A histidine, paired with an arginine in the motif typical of HEPN domains, marks the binding site on the target, a MAE-28990/MAE-18760-like HEPN domain-containing protein from Bacteroidaceae. The binder is a 63-residue, three-helix miniprotein. Every structure and binding effect described here is a computed estimate, not a measurement.

Target sequence: MMIDVKNTFVQRKAEIDEYFYFLNSYQPANANDNLFKILKSNLLIMLYNLIESSISNAIEEIHNNIYSNSISFDSLKREIKSIIISNTKRVNPDKLVLQINDIATDIVKHTFKKDELFSGNVDGKKIREISAKYGFNSDTDYVKTKHGSHLVTIKDKRNDLAHGIFSFTEVGKEYTIQDLEEMKDKTLNYIAEILDNIEYYLLNKEYICVEEHKNIDK

Starting binder: MKEIIKEIAKEVAEDAGKLTEELQEFVDLMLEEFGKTNDDREKRILVLFFLSMFDLLEYARRR

Swaps always name binder residues, and the starting binder is the first running best.

## Design 1: Leu56Ile + Tyr59Leu

In helix 3, Leu56 rests against target Ile45, Arg158, Leu161, Ala162 and Phe168, while Tyr59 hydrogen-bonds to target Arg158 and Asn159. Placed in the running best, the pair seems strongly unfavorable to predicted binding. No reliable bound arrangement emerges. Isoleucine's branching may fit poorly, or leucine may be no substitute for the aromatic ring.

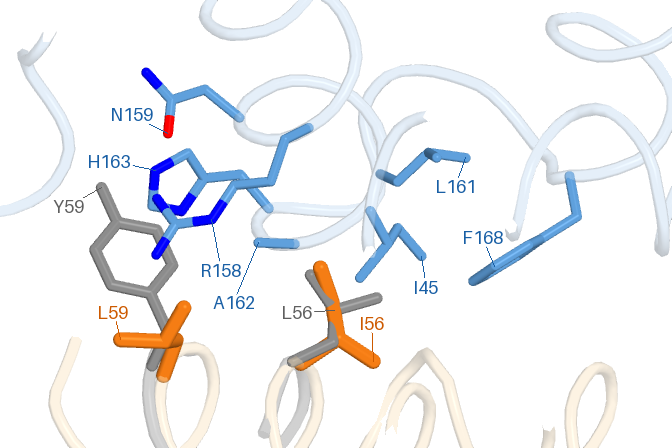
Leu56Ile + Tyr59Leu near target Ile45, Arg158 and Phe168, with old side chains gray, new ones orange and target residues blue. Only one of the repeated predictions is pictured each time, with dashes for its possible hydrogen bonds; the text goes by what most predictions agree on, which may be fewer bonds.

## Design 2: Phe26Ala

Phe26, in helix 2, lies against target Ile38 and Phe168. Carrying Phe26Ala, the binder is expected to attach more firmly, and this becomes the running best. Alanine reaches both residues, and binder Leu29 now meets target Asn34 and Ile38. The smaller side chain probably lets the helix settle against this hydrophobic patch.

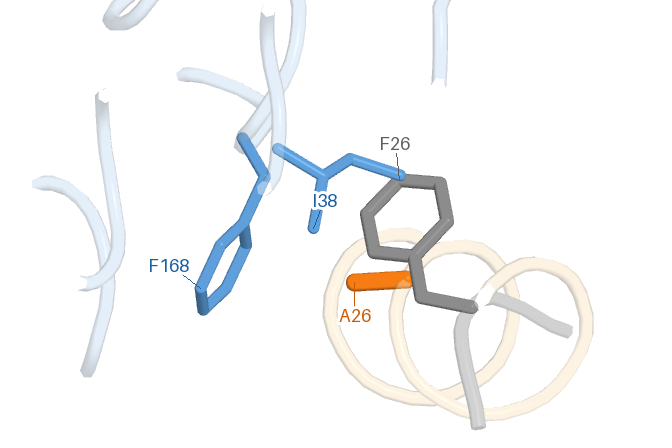
Phe26Ala beside target Ile38 and Phe168.

## Design 3: Leu23Val + Ala26Ser + Glu42Met + Phe49Tyr

Leu23 touches target Phe168, Ala26 touches Ile38 and Phe168, Glu42 touches Phe22, and Phe49 touches Asn42. The swaps produce roughly equivalent predicted binding and are not kept. Val23 only grazes the target, while the others retain their partners and Tyr49 adds target Ile38. Serine may be tolerated because it is still small.

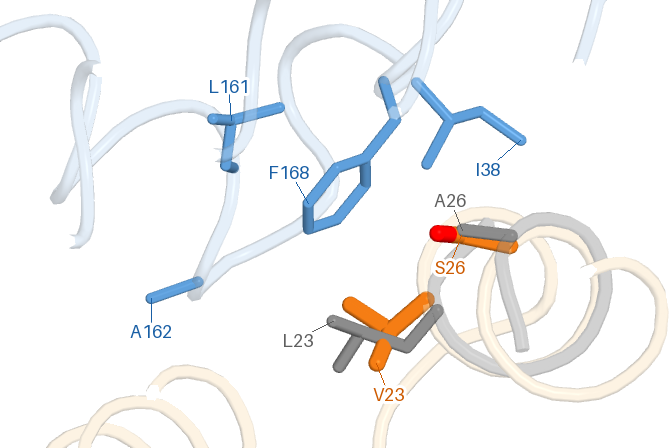
Ala26Ser and Leu23Val near target Ile38, Leu161, Ala162 and Phe168.

## Design 4: Glu22Gln + Ile45Phe

Glu22 meets target loop residues Gly164 and Ser167, and binder Ile45 sits against target Tyr19 and Phe22. Predicted affinity is greatly diminished versus the running best. Both replacements keep those partners, and Phe45 adds target Glu18, but binder Phe34 leaves target Phe22. Crowding by the new ring or loss of the negative charge could be responsible.

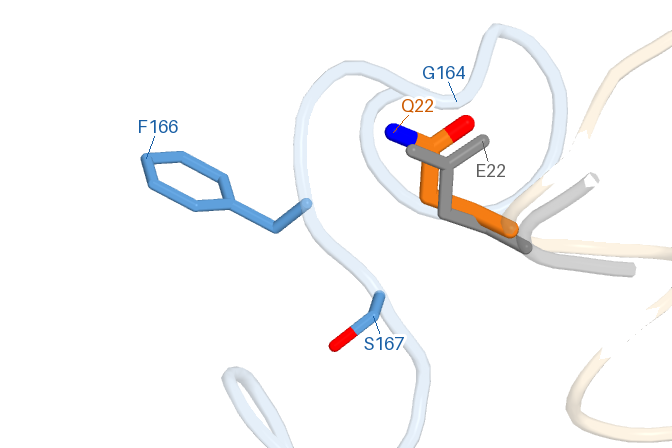
Glu22Gln beside target Gly164, Phe166 and Ser167.

## Design 5: Met30Tyr + Arg44Thr

Met30 contacts target Ile38 and Leu39, and Arg44 forms a salt bridge with target Glu18. Introduced into the running best, the swaps produce a large loss in modelled binding. The salt bridge disappears, Tyr30 trades target Ile38 for Leu35, and binder Ala26 leaves target Phe168. Both the missing charge pair and the added bulk are plausible causes.

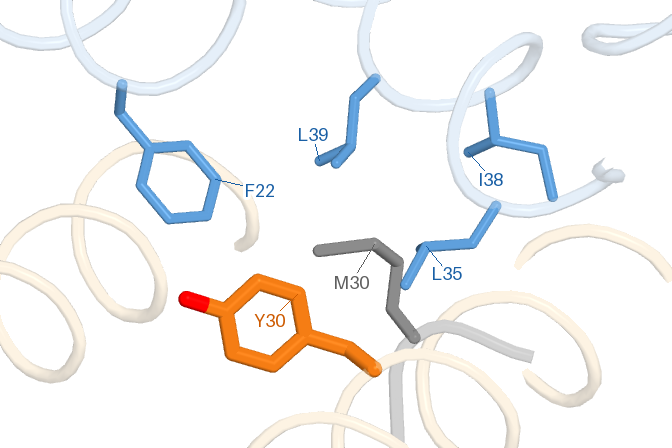
Met30Tyr near target Phe22, Leu35, Ile38 and Leu39.

## Design 6: Leu48Met

Leu48, in helix 3, lies against target Glu15, Tyr19 and Met46. Binding-wise, the variant is predicted to be essentially unchanged, and leucine stays. Methionine reaches the same residues, suggesting that a similarly sized hydrophobic chain serves equally well.

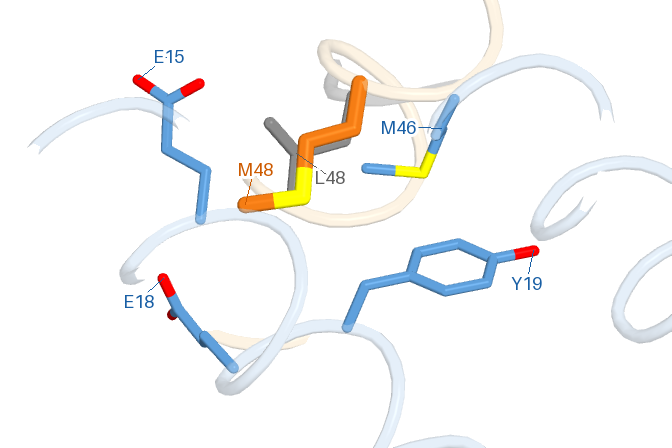
Leu48Met among target Glu15, Glu18, Tyr19 and Met46.

## Design 7: Glu42Tyr + Asp55Arg + Leu56Ala + Tyr59Ala

Glu42 touches target Phe22, Asp55 hydrogen-bonds to target Asn49, and Leu56 and Tyr59 cover target Arg158 and Ala162. This combination appears unfavorable to predicted binding. The binder shifts, and the alanines scarcely reach the target. Tyr42 adds target Tyr26, while Arg55 pairs with target Glu15 but approaches the like-charged Arg12. The lost packing at positions 56 and 59 is a likely contributor.

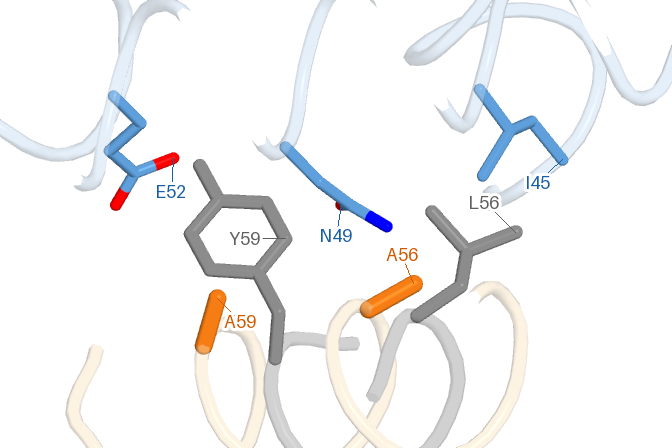
Tyr59Ala and Leu56Ala near target Ile45, Asn49 and Glu52, with the old binder overlaid on the new pose.

## Design 8: Arg63Ile

The terminal Arg63 leans on target His163 and hydrogen-bonds to it. With Arg63Ile, the binder should attach about as firmly in the model, so the running best stands. Isoleucine keeps the contact without the bond, which may be dispensable or offset by a new salt bridge between binder Arg62 and target Asp115.

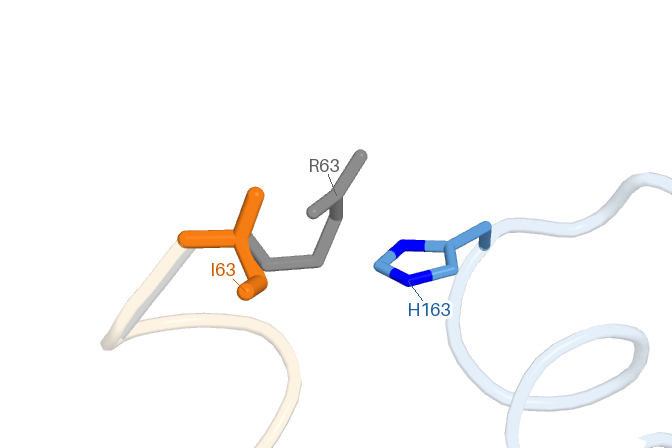
Arg63Ile beside target His163.

## Design 9: Met30Arg + Asp55Tyr

Met30 rests on target Ile38 and Leu39, and Asp55 hydrogen-bonds to target Asn49. Compared with the running best, the pair produces much looser predicted binding. Arg30 reaches only target Leu35, and Tyr55 loses the hydrogen bond. As with Tyr30, binder Ala26 leaves target Phe168, hinting that a larger residue at position 30 displaces helix 2.

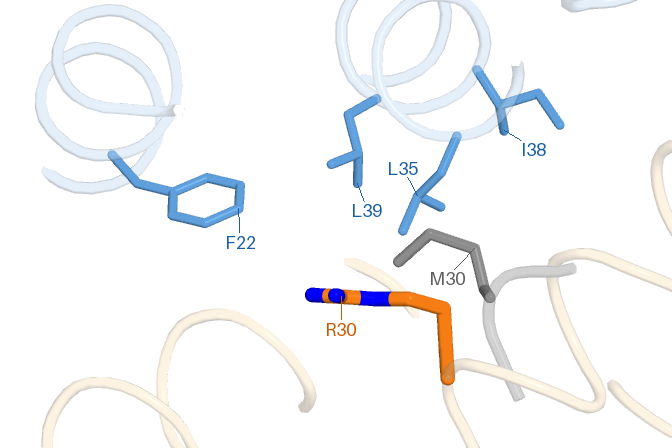
Met30Arg near target Phe22, Leu35, Ile38 and Leu39.

## Design 10: Glu22Arg + Phe49Tyr

Glu22 borders target Gly164 and Ser167, and Phe49 touches target Asn42. Computed affinity falls below that of the running best. Yet Arg22 hydrogen-bonds to the target loop's backbone and forms a salt bridge with target Glu170, while Tyr49 adds target Ile38. These contacts do not explain the decline. Tyr49 is tolerated in design 3, which points tentatively to Arg22.

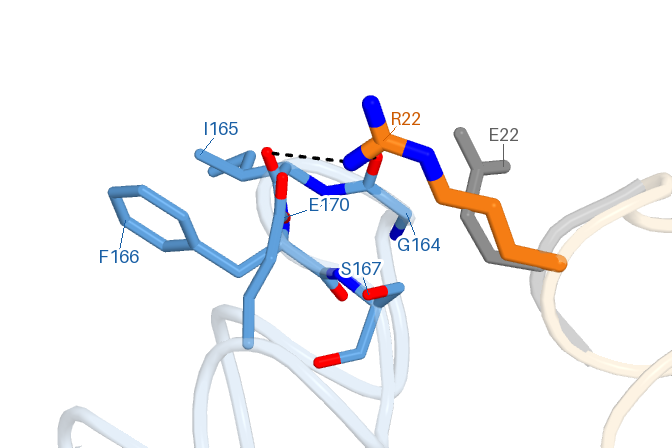
Glu22Arg beside target Gly164 to Ser167 and Glu170.

## Design 11: Phe34Tyr + Arg63Gln

Phe34, in helix 2, contacts target Phe22 and Leu35, and Arg63 hydrogen-bonds to target His163. Together the swaps yield a predicted gain in binding, giving a new running best. Tyr34 has no stable target contact, and Gln63 touches His163 without the bond. Binder Ile45 gains target Glu18 and Phe49 gains target Ile38, but other contacts vanish, leaving the reason unclear.

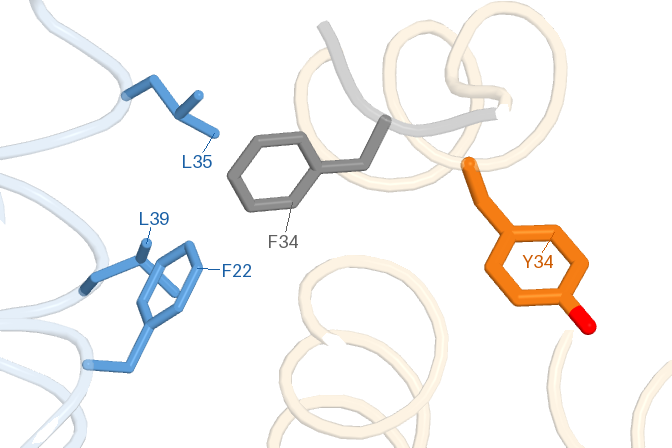
Phe34Tyr near target Phe22, Leu35 and Leu39.

## Design 12: Leu23Thr + Met30Val + Leu48Phe + Tyr59Trp

Leu23 touches target Phe168; Met30 touches Leu35, Ile38 and Leu39; and Leu48 touches Glu15, Tyr19 and Met46. Tyr59 lies on target Gly120, Arg158 and Ala162 and hydrogen-bonds to Asn159. The variant's predicted binding is improved, and all four swaps carry forward. Thr23 and Val30 only brush the target, Phe48 adds target Glu18, and Trp59 covers Arg158 and Ala162 without the bond. Less bulk on helix 2 may let helix 3 seat better, though no swap can be credited individually.

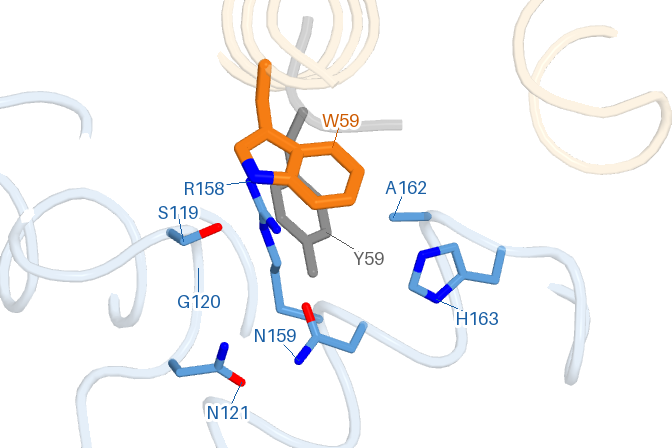
Tyr59Trp near target Gly120, Arg158, Asn159, Ala162 and His163.

## Design 13: Leu56Tyr

Leu56 now contacts target Arg158 and Ala162. Leu56Tyr seems inconsequential for predicted binding and is not adopted. Tyrosine adds target Ile45 and a hydrogen bond to the backbone of target Ala162, but binder Thr20 leaves target His163 and Gly164. These changes may cancel.

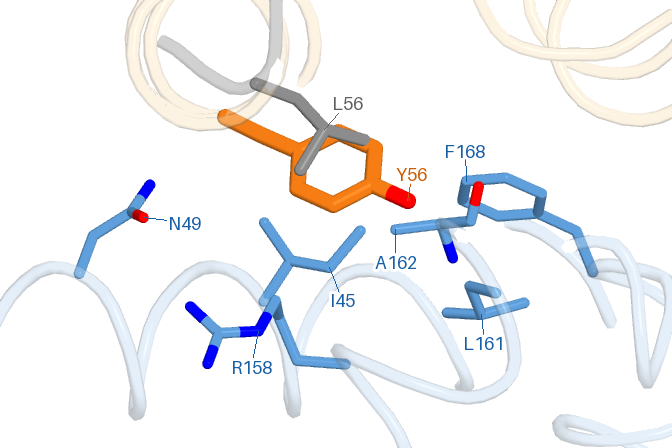
Leu56Tyr near target Ile45, Arg158, Ala162 and Phe168.

## Design 14: Leu29Phe + Ser52Gln

Leu29 rests on target Leu35 and Ile38, and Ser52 hydrogen-bonds to target Asn42. Carrying both swaps, the binder is expected to attach far less firmly. Phe29 adds target Asn34, Gln52 bonds to target Asn49 instead, and binder Phe48 loses target Met46. Either larger side chain could disturb a close fit.

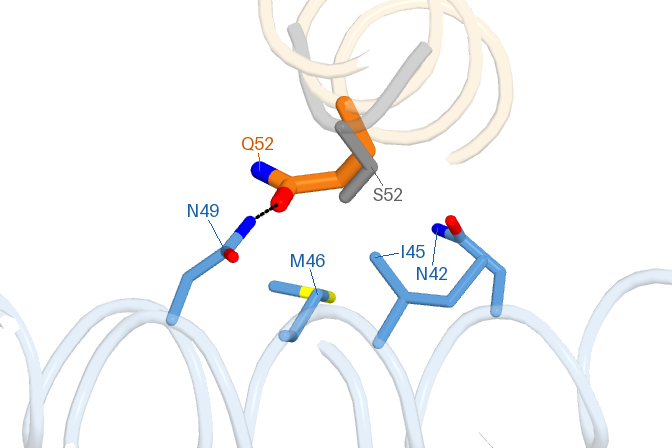
Ser52Gln among target Asn42, Ile45, Met46 and Asn49.

## Design 15: Ile8Leu + Ser52Gln

Ile8, in helix 1, makes no lasting target contact, whereas Ser52 hydrogen-bonds to target Asn42. The pair produces looser predicted binding than the running best. Leu8 also stays clear of the target. Gln52 keeps the bond and meets target Met46, but binder Arg44 and Ile45 lose packing against target Glu18. Together with design 14, this suggests that glutamine is too long here.

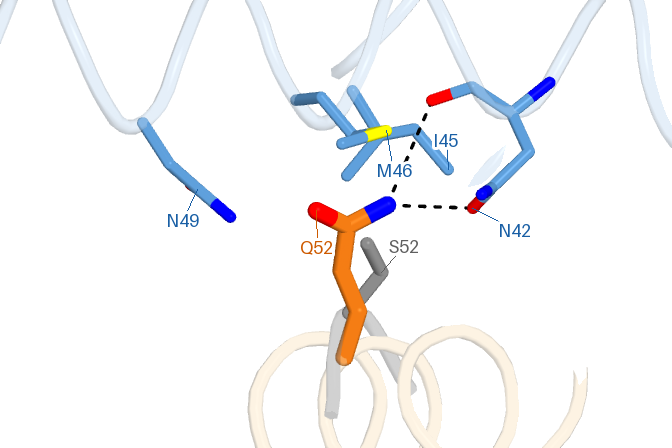
Ser52Gln near target Asn42, Ile45, Met46 and Asn49.

## What the target wants from a binder

Design 12 is the best overall, with a confidently modelled interface and far better predicted binding than the start. It carries Leu23Thr + Phe26Ala + Met30Val + Phe34Tyr + Leu48Phe + Tyr59Trp + Arg63Gln.

Final binder: MKEIIKEIAKEVAEDAGKLTEETQEAVDLVLEEYGKTNDDREKRILVFFFLSMFDLLEWARRQ

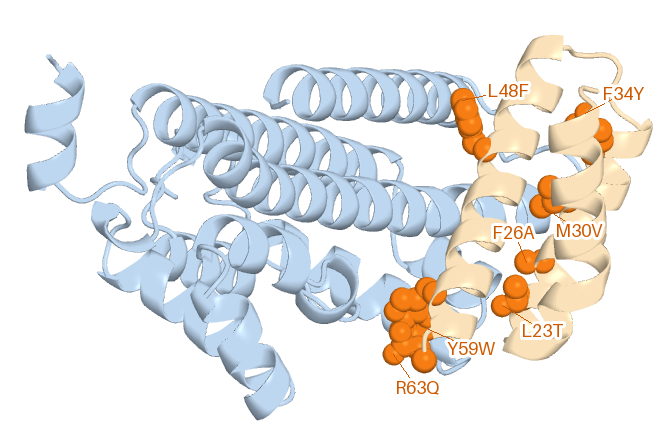
The final complex, with the target pale blue, the binder pale orange and side chains that differ from the start as orange spheres.

Helix 3 carries most of the interface. The predictions favor hydrophobic residues at binder positions 45 and 48 against target Tyr19, and an aromatic at 49 against target Ile38, Asn42 and Phe168. Over target Arg158 and Ala162, they favor leucine or tyrosine at 56 and an aromatic at 59. The best design also keeps binder Arg44 paired with target Glu18, and the small Ser52 bonded to target Asn42.

On helix 2, the predictions favor modest side chains facing target Leu35, Ile38 and Phe168: alanine at 26, the only gain traced to a single swap, with leucine at 29 and valine or methionine at 30. Judging from combined swaps, they disfavor tyrosine or arginine at 30, glutamine at 52, replacing Glu22 with glutamine or arginine, and giving up Leu56 and the ring at 59 together. Extra hydrogen bonds or salt bridges do not by themselves ensure better predicted binding.